# Reading a nanobody interface with peroxiredoxin

The starting design was a 118-residue nanobody modelled against peroxiredoxin, an enzyme that reduces peroxides.

Target sequence: MDDTVPAVGTDAPAFTAPVADDDGITPRPLDAYLDETPTVLAFFPAAFSGTCTTEFCTFRDSLGPLATEEATVLGISTDLPWALAEFRAAESLPFPLVADNDGSVCRAYGVRTKYEQLGIDGVARRSVFVVDANGTVTYRWLADDPGTEPDYGAVSAAVEAAGED

Starting nanobody: QVQLQESGGGLVQPGGSLRLSCAASGSDFKIHSMGWYRQVPGKERELVATINSKGRPHFADSARGRFTISRGNAKNTVYLQMNNLKPEDTAVYYCWSLFRGYRYTSTWGQGTQVTVSS

Predicted complex (target, then binder):
């Protein structure tokens, strides 16, 4: 068990980071997104990479309606916020993207990692956390390797379960 | 079209207090979070405080302990109580609101000036 990955049943680590959305780039705290519906934190290694594009287009197509009615989705990577803004626009993603450019959010969630085969240090390990309205982690999934996508059905089920409280 | 209207700014001496108010008006929509940012000329807007739909507050380090934030009963209003004001708190204070919807849109008020000087 990673010592820094939040366990299910514990508080989601707080953060304030630049967020790319329709209003541009503005620092926003995680708490601003916590409400009566659950929040999905989707960590990903890099904007515009093939797997990340597929994953977030799948989130858009599978969870987008859910995010407008039953959950909030935040994508999180160590890209600079301008790259995330372009990724969001290019792929028509409806949900905000969080720029963890100093890696502090990834460290707080125990998901900071490397792509050593490419010589890249300091990216997010692909992972998903579901956070309920009280700020409690109720589901987590971490990819074994960079090419593995989450089980989108499991994420949807976790969102539904978290919203029942 | 949603509009945010701030009030409560003004001139105050160091150590004084002000209460800022903001109300959202316009088309029906779900307000998710409300809050306050501030801006000194020539600098970017900086976070002061937010409060989500469940009433959970968040404060920037500069505000923690001196400011409190609350929402009105209808959740379309937000208040910022600023105590023990310092000259460095001088700025235009902007109300901000995040709306639940397809793209999580937000909007800004027009701003209210707070000036802390002797």
């Amino acid at each position: 068990m990673d010592d820094t990955v939040p366990a299910v049943g514990t508080d989601a680590p707080a953060f304030t980071a630049p967020v790319a959305d329709d209003d541009g780039i503005t620092p926003r705290p995680l708490d601003a997104y916590l409400d009566e519906t659950p929040t999905v934190l989707a960590f990903f290694p890099a904007a515009f990479s093939g797997t990340c594009t597929t994953e977030f287009c799948t989130f858009r197509d599978s969870l987008g309606p859910l995010a407008t009615e039953e959950a909030t989705v935040l994508g999180i990577s160590t890209d600079l916020p301008w790259a995330l803004a372009e990724f969001r626009a290019a792929e028509s993603l409806p949900f905000p993207l969080v720029a963890d450019n100093d890696g502090s959010v990834c460290r707080a969630y125990g998901v900071r990692t490397k792509y050593e085969q490419l010589g890249i240090d300091g990216v997010a390990r692909r992972s998903v956390f579901v956070v309920d309205a009280n700020g409690t982690v109720t589901y987590r999934w971490l990819a074994d390797d960079p090419g593995t996508e989450p089980d989108y059905g499991a994420v949807s089920a976790a969102v539904e379960a978290a919203g029942e409280d | 079209q949603v509009q945010l209207q701030e009030s409560g700014g003004g001139l105050v001496q160091p150590g004084g207090s002000l209460r800022l108010s903001c109300a959202a008006s316009g088309s029906d929509f779900k307000i998710h979070s409300m809050g306050w940012y501030r801006q000194v000329p020539g600098k970017e807007r900086e976070l002061v405080a937010t409060i989500n739909s469940k009433g959970r507050p968040h404060f920037a380090d500069s505000a923690r302990g001196r400011f409190t934030i609350s929402r009105g009963n209808a959740k379309n209003t937000v208040y910022l109580q600023m105590n023990n004001l310092k000259p460095e708190d001088t700025a235009v204070y902007y109300c901000w609101s995040l709306f639940r919807g397809y793209r999580y849109t937000s909007t800004w008020g027009q701003g209210t000036q707070v000036t802390v000087s002797s």

All structures and binding outcomes here were computed predictions, not measurements. Residues are numbered sequentially along each chain rather than by an antibody scheme.

The nanobody sat across the target's Thr26 to Asp35 stretch, using its framework and all three binding loops. CDR1 met target Ala32, Tyr33 and Asp35, while CDR2 covered target Pro29 and Asp31 and reached Asn134. CDR3 spread from target Asp22 and Asp23 to Thr68, Thr72 and Pro94.

Each candidate added mutations to the template, meaning the best design so far. Mutated residues always belong to the binder.

## 1. R103N/S106H

In CDR3, Arg103 formed a salt bridge with target Asp22, and Ser106 hydrogen-bonded to target Asp23 and Arg28. The model suggested that R103N/S106H left affinity lower than before.

The candidate could not be placed reliably, so its contacts were unknown. Losing the charge pair or crowding the serine's site could each have contributed.

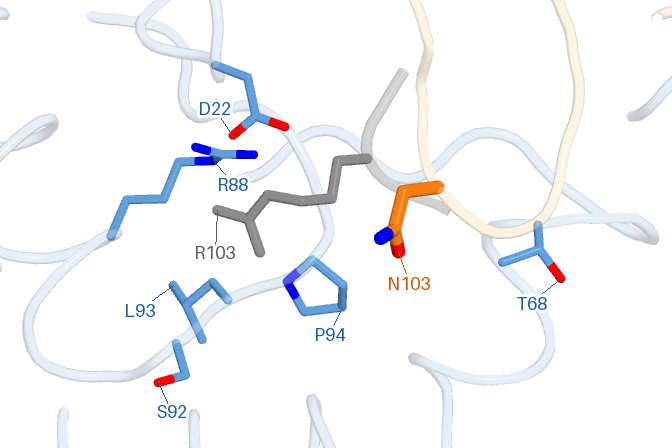
R103N is shown with the old side chain gray, the new one orange and target residues blue, including Asp22, Arg88 and Pro94. Throughout, dashed lines are the polar contacts of just the one model drawn; some don't hold up in repeat predictions, and the text doesn't count them.

## 2. R100I/S106D

Binder Arg100 paired with target Asp35 and hydrogen-bonded to Thr37, while binder Ser106 bonded to target Asp23 and Arg28. If R100I/S106D were made, binding would probably be severely compromised.

No dependable pose emerged. Removing a positive charge and adding a negative one, both beside target aspartates, plausibly suited this acidic surface poorly.

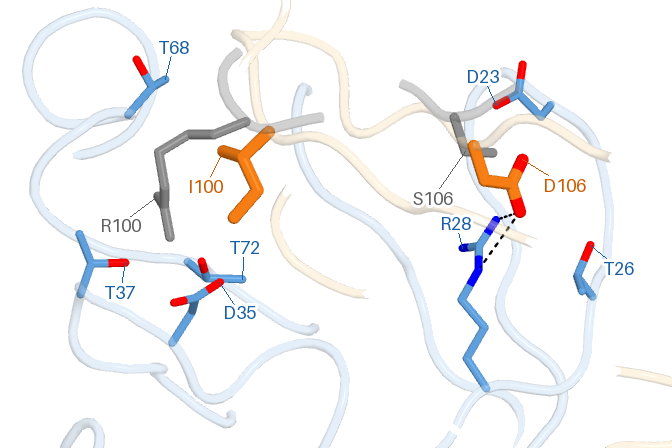
R100I and S106D appear with target residues including Asp23, Arg28, Asp35 and Thr37.

## 3. K54W/W96Y

Lys54 in CDR2 lay against target Asp35 and Ala133 and bonded to Asn134. Trp96 in CDR3 rested on target Arg28 and Ala32. Against the target, K54W/W96Y made for a much worse predicted binder.

Its placement was uncertain. Tryptophan may have fitted the lysine's polar site badly, or tyrosine may have covered too little of the surface under Trp96.

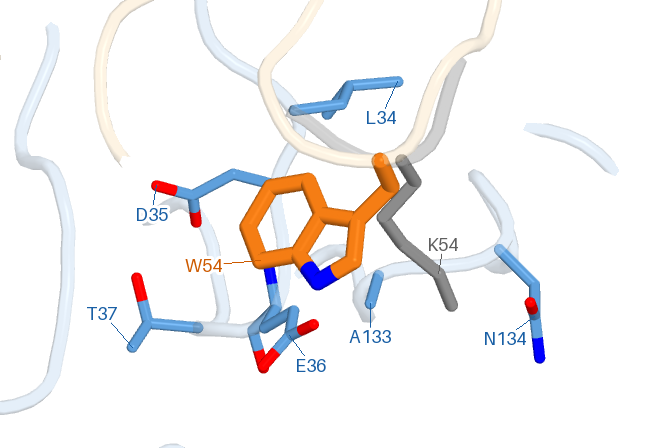
K54W is laid onto the template's pose near target Asp35, Ala133 and Asn134.

## 4. T50Q/S53D

In CDR2, Thr50 rested on target Pro29, and Ser53 only grazed target Asp35 and Glu36. The expected effect of T50Q/S53D on affinity was strongly detrimental.

The model settled on no clear arrangement. Glutamine may have been too long for the space over the proline, and aspartate may have been repelled by the two acids.

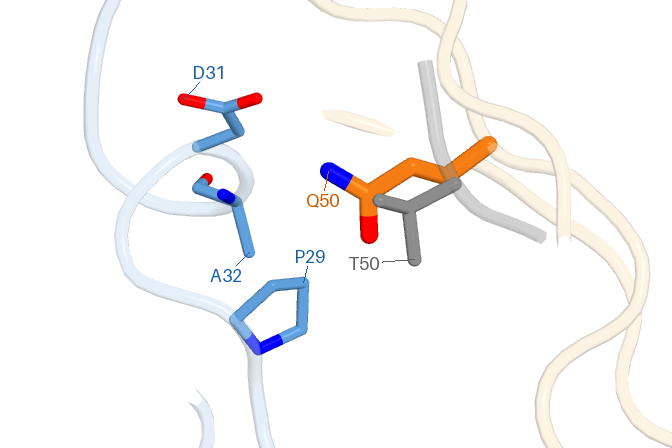
T50Q is shown with target Pro29, Asp31 and Ala32.

## 5. R100Y/S106V

This candidate replaced Arg100, the partner of target Asp35 and Thr37, and Ser106, the partner of target Asp23 and Arg28. Binding of the R100Y/S106V variant was computed to be weaker than the template's.

New contacts could not be assigned. Tyrosine cannot form a salt bridge and valine has no hydroxyl, so lost polar interactions were a reasonable guess.

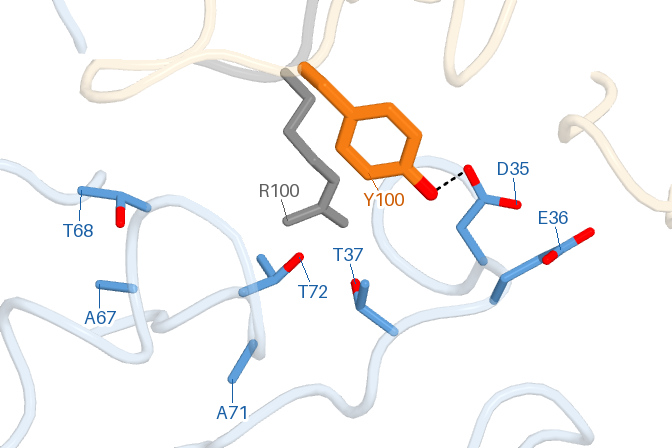
R100Y appears among target residues including Asp35, Thr37 and Thr72.

## 6. T50D/S53T

Binder Thr50 touched target Pro29, while binder Ser53 sat at the edge of target Asp35 and Glu36. When T50D/S53T was introduced, the modelled complex was much weaker.

The pose was unreliable. Burying a charge against proline would be costly, although the milder change at position 53 could not be cleared of blame.

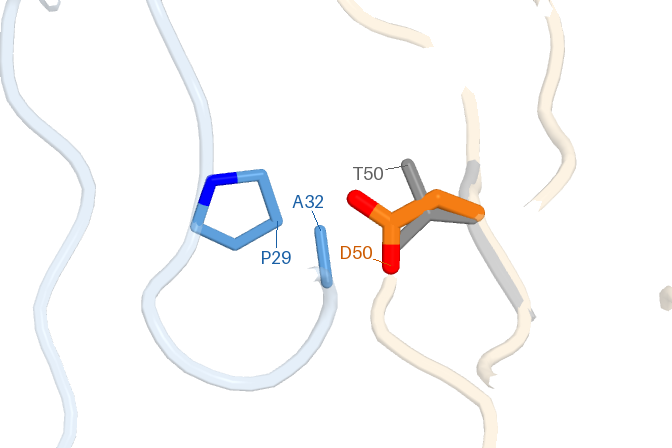
T50D is overlaid on the template's pose beside target Pro29 and Ala32.

## 7. G101I/R103Y

In CDR3, Gly101 had no lasting target contact, whereas Arg103 met target Asp22 and Pro94. The model suggested that G101I/R103Y lowered affinity, so the starting design remained the template.

No trustworthy geometry was available. The loss of arginine's salt bridge might have mattered, as might the loop flexibility that glycine allows.

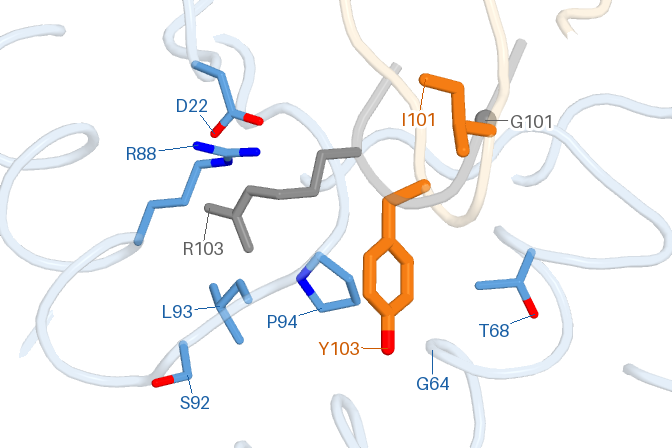
G101I and R103Y are shown with target residues including Asp22, Thr68 and Pro94.

## 8. H32K/K54R

His32 in CDR1 hydrogen-bonded to target Asp35 and the backbone of Ala32 and Tyr33. Lys54 in CDR2 contacted target Asp35, Ala133 and Asn134. If H32K/K54R were made, binding would probably be greatly improved, and this candidate became the template.

Lys32 formed a salt bridge with target Asp35 and a hydrogen bond to Thr72, while Arg54 kept its predecessor's partners. Binder Ser53 gained a bond to target Glu36, and binder Tyr104 traded its bond to target Thr72 for one to the Val73 backbone. The new charge pair was an attractive explanation, but neither mutation was tested alone.

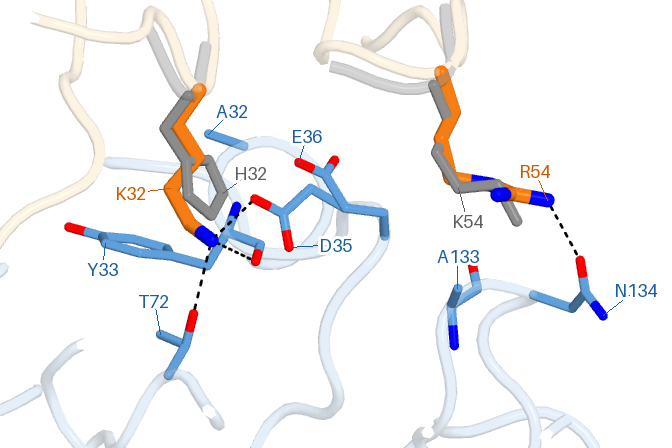
H32K and K54R appear with target residues including Tyr33, Asp35, Thr72 and Asn134.

## 9. Y102R/Y104I

In CDR3, Tyr102 lay on target Thr68 and Pro94. Tyr104 bonded to the target backbone at Ala67, Ala71 and Val73 and also touched Thr72, Phe95 and Pro96. Y102R/Y104I made for a better predicted binder and was carried forward.

Arg102 merely brushed target Thr68, and Ile104 sat against target Tyr33 and Thr72. These sparser contacts did not explain the gain. Removing the rings perhaps let the loop resettle, since binder Arg100 now bonded to the backbone of target Ala67 and Ala71, and binder Ser106 to target Asp21.

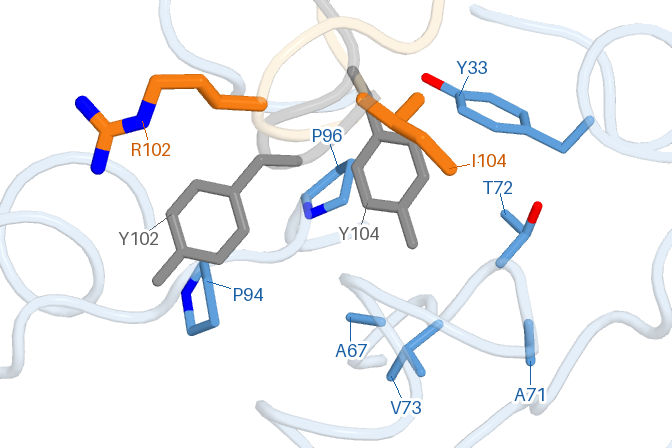
Y102R and Y104I are shown with target residues including Tyr33, Thr72 and Pro94.

## 10. K32E/I104T

Binder Lys32 engaged target Asp35 and Thr72, and binder Ile104 touched target Tyr33 and Thr72. The predicted effect of K32E/I104T on affinity was highly detrimental.

Glu32 put a negative charge beside target Asp35, and Thr104 held no consistent contact. Repulsion and lost nonpolar packing probably contributed, in unknown shares.

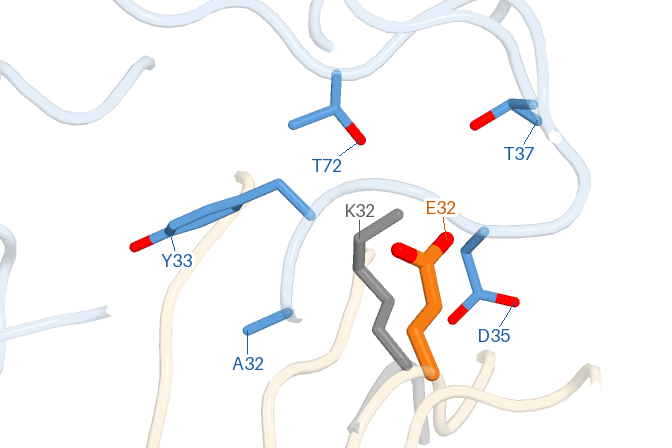
K32E appears with target residues including Asp35 and Thr72.

## 11. S53R/I104L

Binder Ser53 hydrogen-bonded to target Glu36, while binder Ile104 leaned on target Tyr33 and Thr72. Predicted binding of the S53R/I104L variant was about on par with that of the template, which was kept.

Arg53 formed a salt bridge with target Glu36 and Leu104 preserved the packing, but binder Lys32 lost its bond to target Thr72. An added salt bridge need not help, because pairing charges also means stripping water from them.

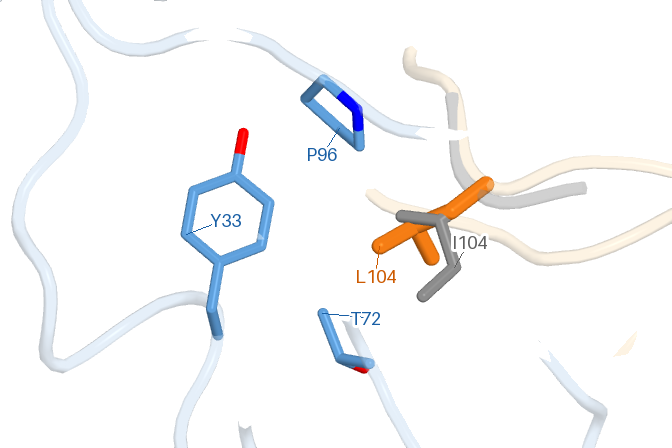
I104L is shown with target Tyr33, Thr72 and Pro96.

## 12. R54P/L98Q

Arg54 in CDR2 touched target Asp35 and Ala133 and bonded to Asn134. Leu98 in CDR3 lay against target Tyr33. With R54P/L98Q introduced, the computed complex was weaker.

Pro54 retained only the contact with target Asp35, while Gln98 still met target Tyr33. Either the shorter reach of proline or a polar amide against the aromatic residue could have accounted for the decline.

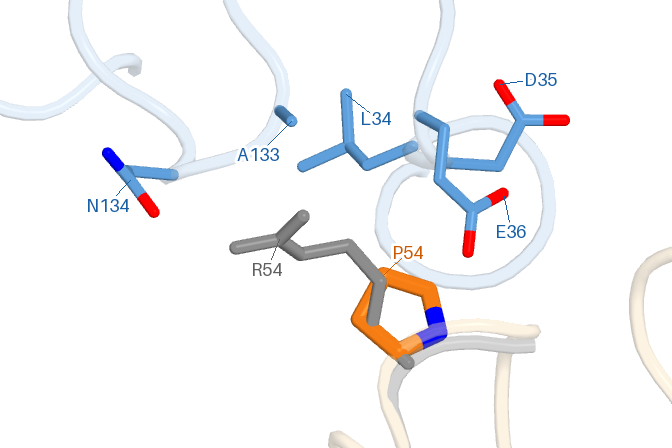
R54P appears with target residues including Asp35, Ala133 and Asn134.

## 13. L98W/R100G

In CDR3, Leu98 contacted target Tyr33, and Arg100 bonded to the backbone of target Ala67 and Ala71. The model suggested that L98W/R100G left affinity far lower.

Trp98 reached target Tyr33 and Thr72, but Gly100 made no stable contact, and binder Lys32, Ser53 and Arg54 all lost interactions. The bulky ring may have displaced its neighbours, or glycine may have left the loop unanchored.

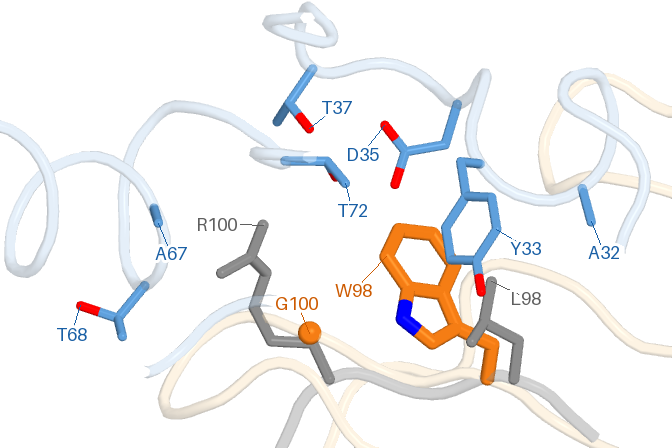
L98W and R100G are shown with target residues including Tyr33, Ala67 and Thr72.

## 14. S33V/L98E

Ser33 in CDR1 touched target Ala32 and bonded to its backbone, while binder Leu98 covered target Tyr33. If S33V/L98E were made, binding would probably be badly compromised.

The model could not position this candidate with confidence. Branched valine may have crowded a tight spot, and glutamate would have brought charge into a nonpolar contact.

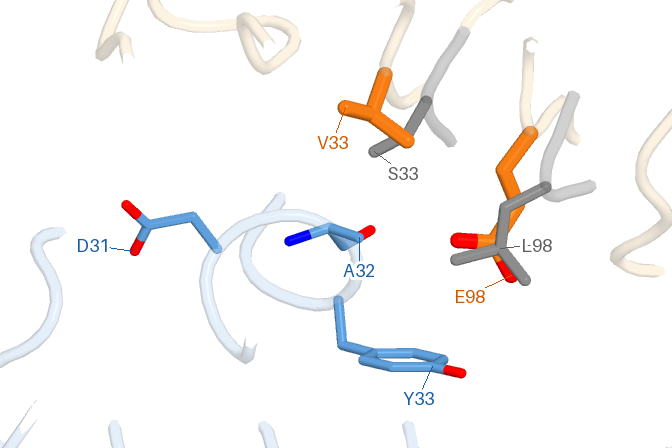
S33V and L98E appear with target Asp31, Ala32 and Tyr33.

## 15. S33A/P57E

Binder Ser33 bonded to the backbone of target Ala32, and Pro57 in CDR2 scarcely reached target Asp31. Against the target, S33A/P57E made for a better binder in the model and became the template.

Ala33 stayed against target Ala32 without the hydrogen bond, and Glu57 remained peripheral, so neither directly explained the gain. CDR2 may have seated more closely, as binder Asn52, Arg54 and Arg56 gained contacts with target Ala32, Ala133 and Leu34, respectively.

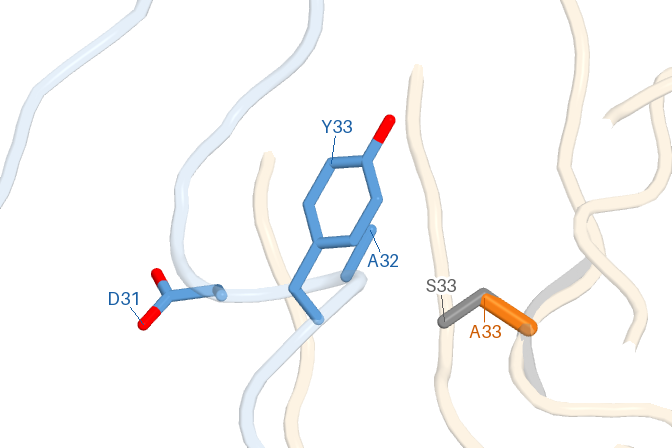
S33A is shown with target Asp31, Ala32 and Tyr33.

## 16. N52D/R54N

In CDR2, Asn52 bonded to the backbone of target Asp31 and Leu34, and Arg54 spanned target Asp35, Glu36, Ala133 and Asn134. The computed effect of N52D/R54N on affinity was sharply detrimental.

Asp52 made only glancing contacts. Asn54 kept target Asp35 and Ala133 but lost Asn134, and binder Arg56 lost its salt bridge to target Asp31. Aspartate cannot donate hydrogen bonds as asparagine does, and both mutations made the loop more negative, which probably disfavored this acidic patch.

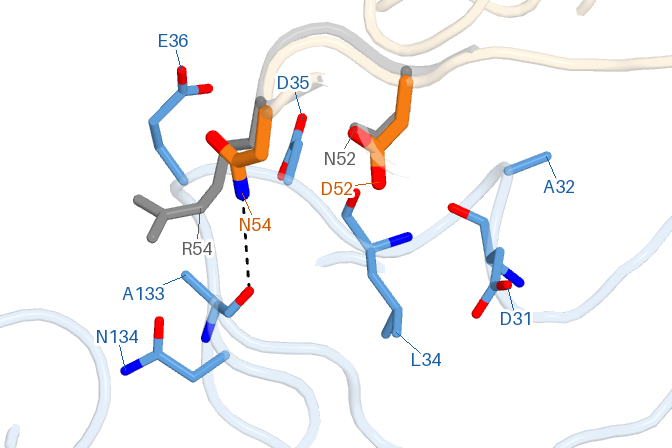
N52D and R54N appear with target residues including Asp31, Leu34, Asp35 and Asn134.

## 17. H58D/L98I

His58 in CDR2 bonded to target Thr16 and rested on Pro29, while binder Leu98 covered target Ala32 and Tyr33. The H58D/L98I variant was predicted to bind far more weakly than the template.

Asp58 lost the hydrogen bond and sat near target Asp31, and framework Leu47 lost its contact with target Pro29. Ile98 kept the leucine's partners. This pointed toward charge repulsion, although a cost from isoleucine's different shape could not be excluded.

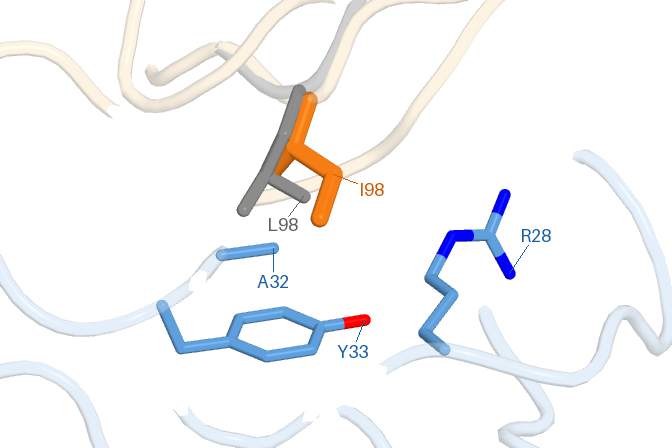
L98I is shown with target Arg28, Ala32 and Tyr33.

## The final design and what the target favored

The best design overall was candidate 15, carrying H32K/S33A/K54R/P57E/Y102R/Y104I. It had a confidently modelled interface and was predicted to bind far better than the starting nanobody.

Final sequence: QVQLQESGGGLVQPGGSLRLSCAASGSDFKIKAMGWYRQVPGKERELVATINSRGREHFADSARGRFTISRGNAKNTVYLQMNNLKPEDTAVYYCWSLFRGRRITSTWGQGTQVTVSS

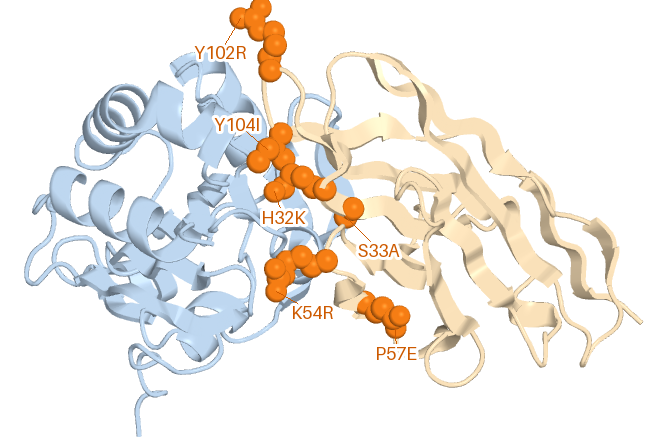
The final complex is shown with the target pale blue, the binder pale orange and the side chains that differ from the start as orange spheres.

Because mutations came in pairs, the preferences of single positions remained inferences. The predictions favored positive charges and hydrogen-bond donors facing target Asp31, Asp35 and Glu36, supplied by binder Lys32, Asn52, Arg54 and Arg56. In CDR3 they favored keeping Arg100 for the target backbone around Ala67, Arg103 for target Asp22, and a small, polar Ser106 for target Asp21 and Arg28.

Over target Pro29, Ala32 and Tyr33, they favored uncharged side chains of fitting size: a small residue at binder position 33, along with Thr50, His58, Trp96 and Leu98. Isoleucine or leucine appeared to serve at binder position 104, and serine or arginine at 53.

The clearest thing to avoid was a new acid within the contact surface. Every candidate with one at binder position 32, 50, 52, 53, 58, 98 or 106 was predicted to bind far worse, whereas peripheral Glu57 was tolerated.